The binder covers a mostly helical surface of a bacterial TIGR03643 family protein, where isoleucines, an alanine and a tryptophan offer nonpolar packing and the adjoining loops carry charged side chains.

Target sequence: MNEAQISEIIALAWDDETAFDAIERQFGLPEGEVIKLMRRHMKPSSFRMWRKRVSGRKTKHETRRKPSD

The binder is a nanobody (VHH) that starts as: EVQLVESGGGVVQPGGSLRLSCAASGFTLDDYAMHWVRQAPGKGPEWVSSIGDGGFPILYADSVKGRFTISRDNSKNTLYLQMNSLRPEDTALYYCARTAGFPPRRLLRSGAADYSSQGTLVTVSS

Every structure and outcome described here is a computational prediction, not an experimental measurement. Residues are numbered sequentially along each chain, and all mutations are in the binder.

At the start, D30 and D31 in the binder's first complementarity-determining region (CDR1) form salt bridges with target K43. In CDR2, D53 hydrogen-bonds to target S46 and the K43 backbone, while F56 rests against target E3, I6, I10 and H41. Binder P57 and L59 lie along the target's first helix, and I58 makes a backbone hydrogen bond with target S7. In CDR3, F102 meets target W14.

The first design combines D53H and F56L and is a poorer predicted binder than the start. Histidine replaces the carboxylate that bonds to target K43 and S46, and leucine replaces the ring beside target I6 and I10. Either could be costly, but the binder cannot be placed reliably, so its new contacts are unknown.

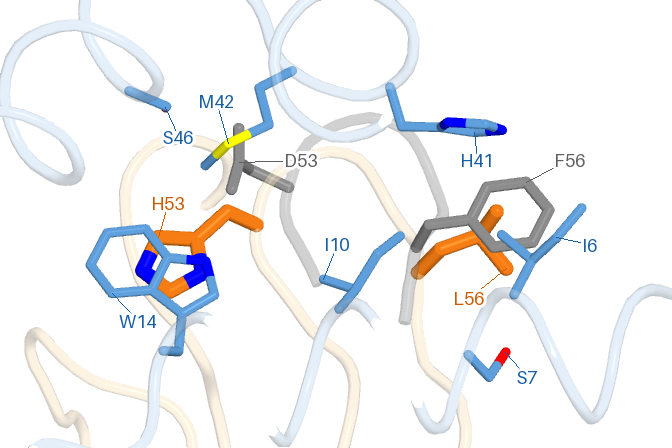
F56L and D53H near target I6, I10, H41 and S46, with old side chains gray, new ones orange and target residues blue. Dashes in these pictures mark polar contacts in a single prediction; a bond that most other predictions lack is treated as absent in the text.

D31T, P57L, I58V and G101S together are predicted to destabilize the complex. No dependable binding geometry emerges. Threonine cannot keep the salt bridge to target K43, and leucine lacks the proline ring that restrains the backbone while touching target S7, I10 and A11.

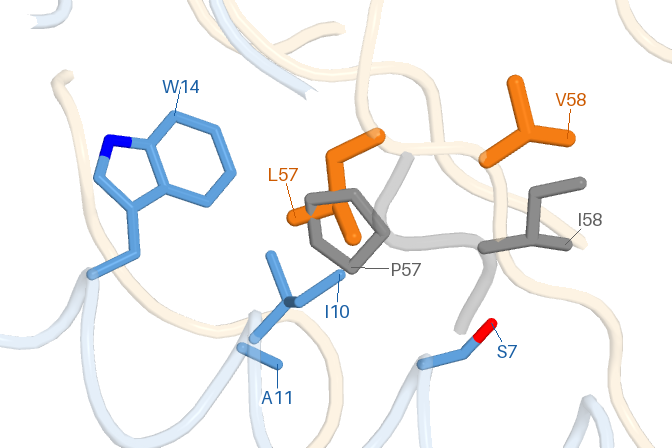
P57L and I58V beside target S7, I10, A11 and W14.

Combining D30Q, D31H, P57Y and G101F gives a predicted loss. Both CDR1 charges facing target K43 disappear, and bulky rings replace the proline and a glycine that only grazes target W14 and M49. Lost attraction and crowding are plausible causes, though the new arrangement is uncertain.

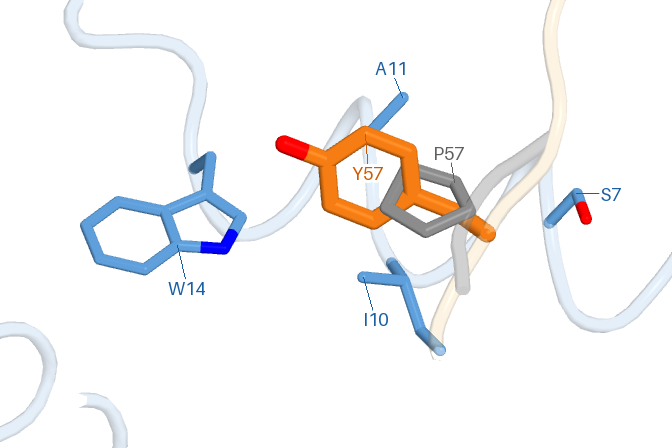
P57Y overlaid on the earlier pose, with target S7, I10, A11 and W14.

With P57D and F102Y, the nanobody is a poorer predicted binder. Its position is unresolved, but aspartate would bring a charge against nonpolar target I10 and A11, and tyrosine would add a hydroxyl near target W14. Burying polar groups without partners usually costs energy.

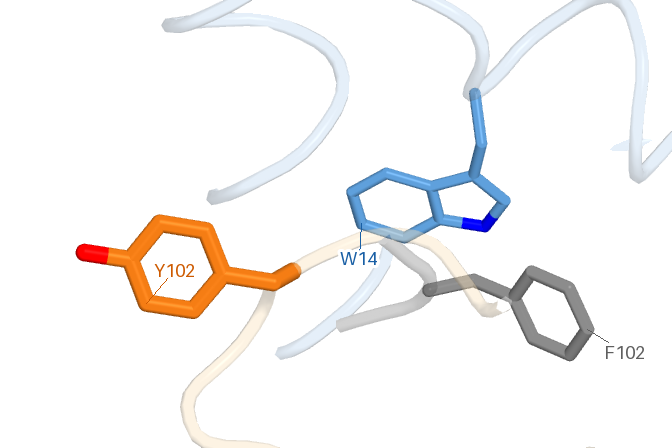
F102Y overlaid on the earlier pose, next to target W14.

The pair D53I and F56T is predicted to destabilize the complex. Isoleucine's side chain cannot hydrogen-bond to target S46, and threonine offers target I6 and I10 much less surface than phenylalanine. This reasoning rests on the old contacts, since the new ones are undetermined.

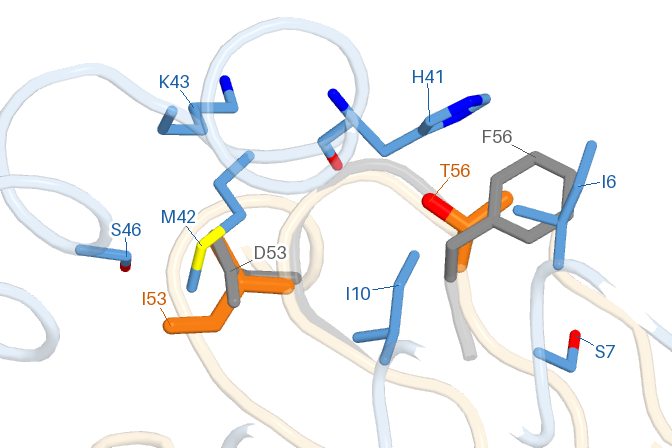
F56T and D53I overlaid on the earlier pose, among target I6, I10, H41, K43 and S46.

D53E, I58L, G101L and F102Y yield a poorer predicted binder. Glutamate keeps the charge near target S46 but reaches farther, while L101 and Y102 both add bulk beside target W14. The fit may be too tight, although no reliable structure confirms this.

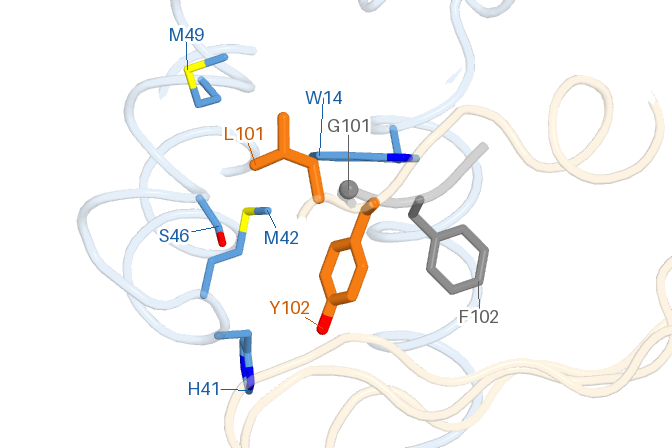
F102Y and G101L near target W14, M42, S46 and M49.

A design carrying D30S, D53A, P57L and G101R is a predicted loss. It gives up a salt bridge and hydrogen bonds around target K43, removes the proline, and puts a long, charged side chain where glycine skirts target W14. It finds no clear placement, and the four effects cannot be separated.

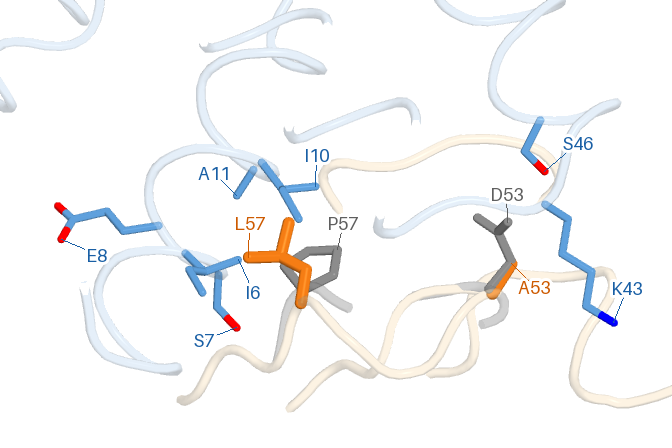
P57L and D53A overlaid on the earlier pose, with target S7, I10, A11, K43 and S46.

F56A with R106L is predicted to destabilize the complex, so the start remains the best design so far. The new contacts are unknown. Binder R106 has no lasting partner in the starting design, which makes removal of the ring against target I6 and I10 the likelier cause.

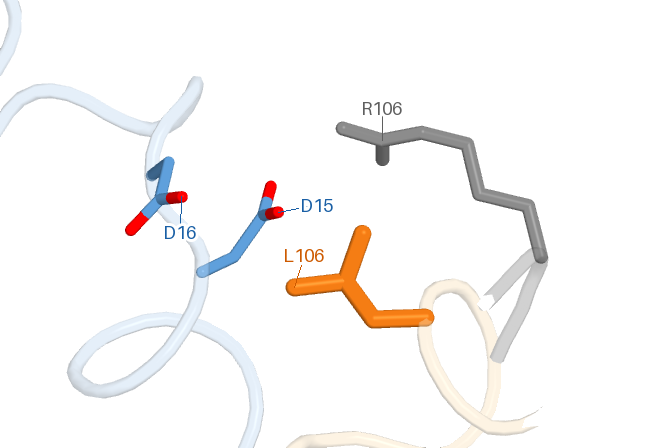
R106L overlaid on the earlier pose, near target D15 and D16.

Combining F56Y, I58V, A100V and S110N gives a predicted gain. Y56 preserves the aromatic packing and adds a hydrogen bond to target E3. V58 keeps the backbone bond to target S7, and V100 reaches target M49, where alanine makes no steady contact. N110, like the serine it replaces, stays off the interface. Elsewhere, binder P104 now touches target D15, and binder R106 forms a salt bridge with it. The added contacts plausibly help, though no single mutation can be credited. All four are carried forward.

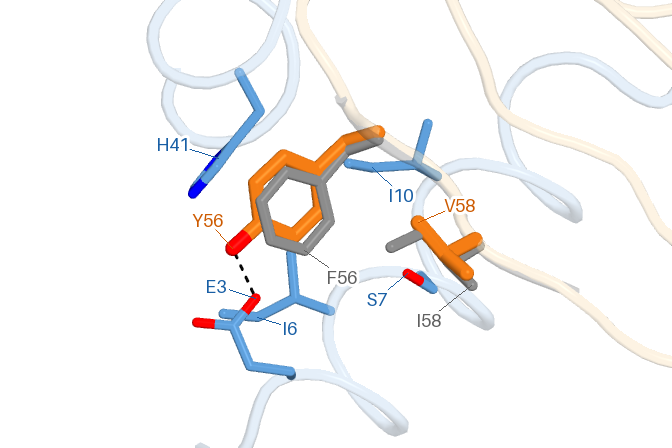
F56Y and I58V with target E3, I6, S7, I10 and H41.

On this background, G55F, Y56S, V58T and P104I produce a large predicted loss. Serine removes the ring lying against target I6 and I10, while replacing a glycine and the proline beside target D15 could reshape two binder loops. The resulting geometry is too uncertain to tell.

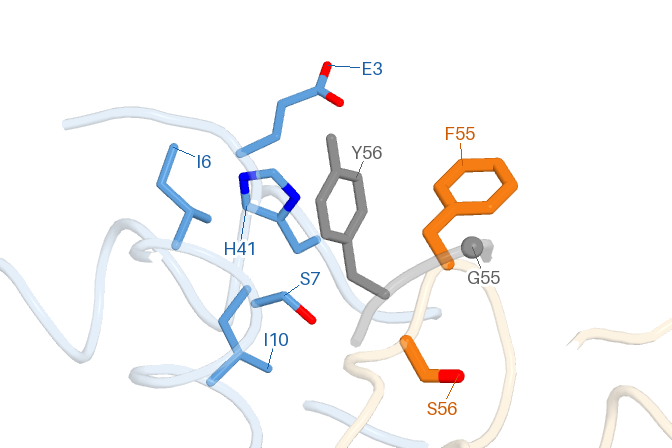
Y56S and G55F near target E3, I6, I10 and H41.

With G54S and A112L, the nanobody is a far better predicted binder. Where glycine has no steady partner, S54 nestles against target M42 and hydrogen-bonds to the target K43 backbone, a bond that binder D53 gives up. Binder D30 and F102 gain backbone hydrogen bonds to target K43 and R53, respectively. Binder P104 now meets target D16, and binder R106 pairs with D16 while losing its salt bridges to target D15 and E17. Position 112 makes no lasting contact before or after, so serine is the more obvious contributor, but an indirect effect of leucine is possible. Both mutations join the best design so far.

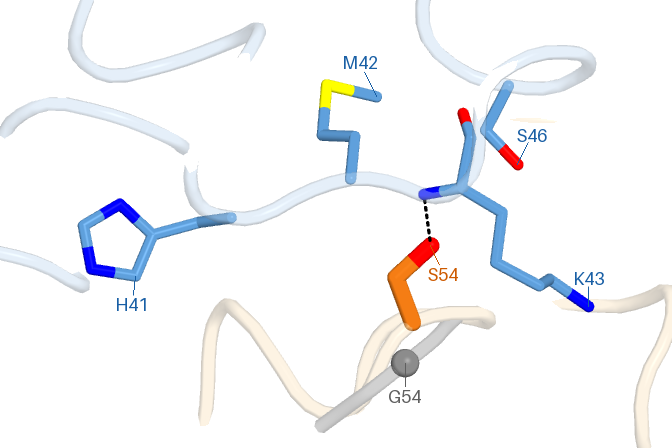
G54S beside target H41, M42, K43 and S46.

F102L and P104Y are predicted to destabilize this complex greatly. Leucine offers target W14 no aromatic face, and tyrosine replaces the compact proline against target D16. Poorer packing or an altered CDR3 shape may be responsible, but the binder's placement is unreliable.

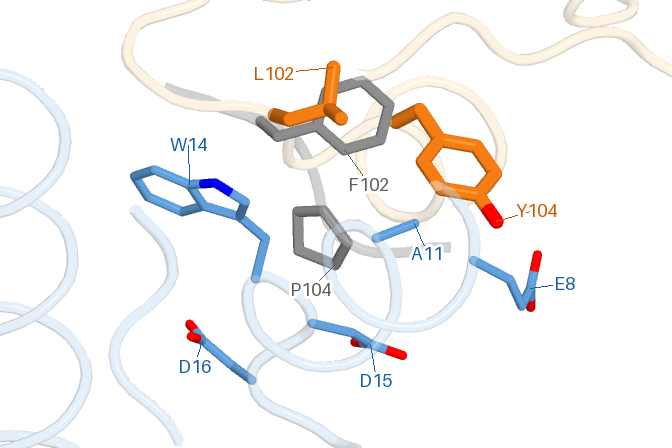
F102L and P104Y near target W14, D15 and D16.

G52L, Y56S, V100R and P104I make a far poorer predicted binder. No trustworthy pose emerges. Besides removing the tyrosine ring and the CDR3 proline, the design adds bulk at position 52 and a charge where valine meets nonpolar target M49, any of which could disturb the fit.

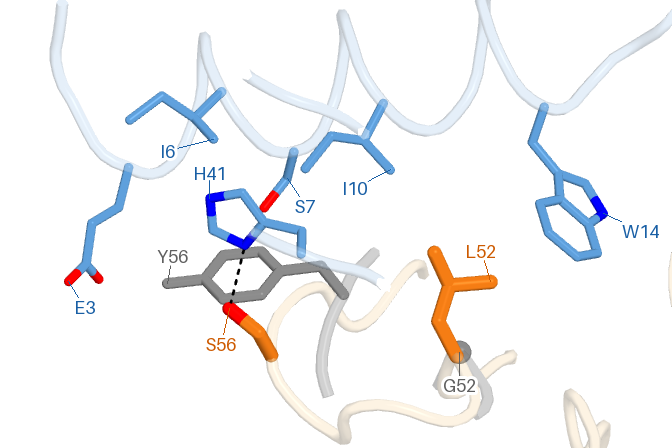
Y56S and G52L with target E3, I6, I10, W14 and H41.

The set V58F, G101E, F102I and R105Y brings a large predicted loss. F58 keeps the backbone bond to target S7 and adds packing on target E3 and S7. I102 still touches target W14 but lacks the backbone bond to target R53, and Y105 trades a backbone bond with target D15 for packing. E101 finds no partner where glycine brushes target W14, M49 and R53. Binder Y56, L59 and V100 also lose packing on target E3, S7 and M49, respectively, although Y56 gains S7. The new contacts apparently fail to repay those lost.

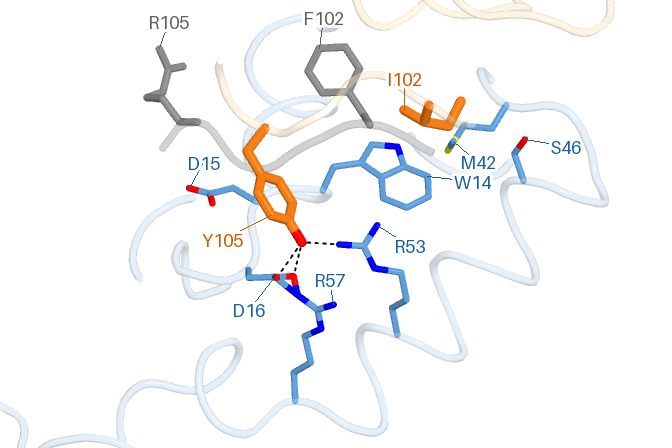
R105Y and F102I near target W14, D15, D16 and R53.

D53E, Y56S, R106S and L112A are predicted to destabilize the complex severely. E53 still bonds to target S46, but S56 exchanges the tyrosine's contacts for a hydrogen bond to the target H41 backbone, and S106 loses the salt bridge to target D16. Position 112 remains out of contact. The binder shifts, bringing its H35, W47 and S50 onto target W14 and breaking both CDR1 salt bridges to target K43. This suggests that mutations can cost interactions well beyond their own positions.

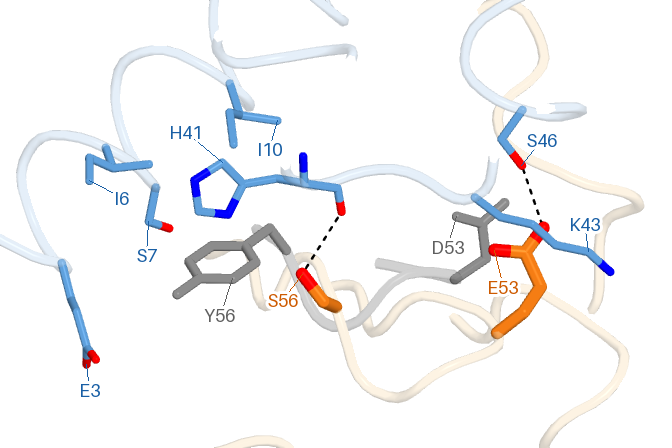
Y56S and D53E among target E3, I6, I10, H41, K43 and S46.

With S54D, Y56S, V58T and V100D, the nanobody is a far poorer predicted binder. Its pose is undetermined, but the aspartates would press charges against target M42 and M49, probably compounding the loss of the tyrosine ring.

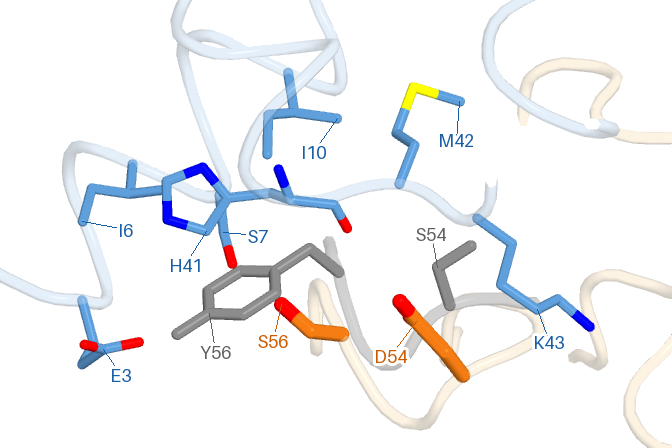
Y56S and S54D overlaid on the earlier pose, with target I6, I10, H41, M42 and K43.

The best design overall carries G54S, F56Y, I58V, A100V, S110N and A112L. It is a far better predicted binder than the start, and its interface is modelled with moderate confidence.

Final sequence: EVQLVESGGGVVQPGGSLRLSCAASGFTLDDYAMHWVRQAPGKGPEWVSSIGDSGYPVLYADSVKGRFTISRDNSKNTLYLQMNSLRPEDTALYYCARTVGFPPRRLLRNGLADYSSQGTLVTVSS

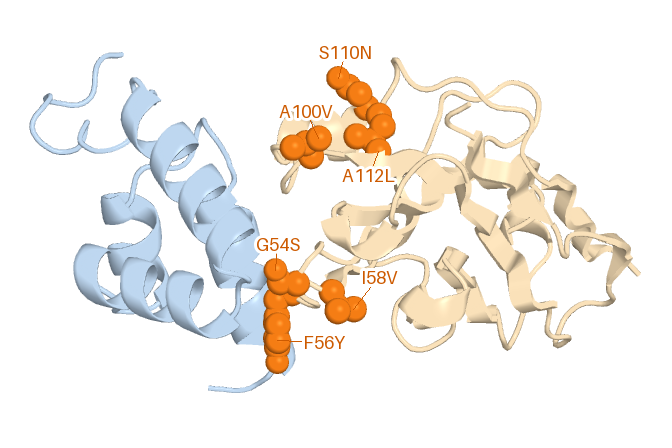
The final complex, with the target pale blue, the binder pale orange and side chains that differ from the start as orange spheres.

Because every design changes several residues, the preferences at single positions are inferences. The predictions favor aromatic side chains at two binder positions: tyrosine at 56, covering target I6, I10 and H41 while bonding to E3, and phenylalanine at 102, against target W14. Nonpolar P57 and L59 extend the packing along the target's first helix, V58 contributes through its backbone, and V100 meets target M49.

Around this core, the predictions favor matched polar groups. Binder D30 and D31 pair with target K43, and short D53 and S54 hydrogen-bond to target S46 and the K43 backbone. Binder P104, R105 and R106 engage the target's acidic loop at D15 and D16. The changes to avoid are those that accompany predicted losses: removing the ring at 56 or 102, replacing the proline at 57 or 104, enlarging G101, altering the aspartates at 30, 31 or 53, and placing charges against the target's methionines.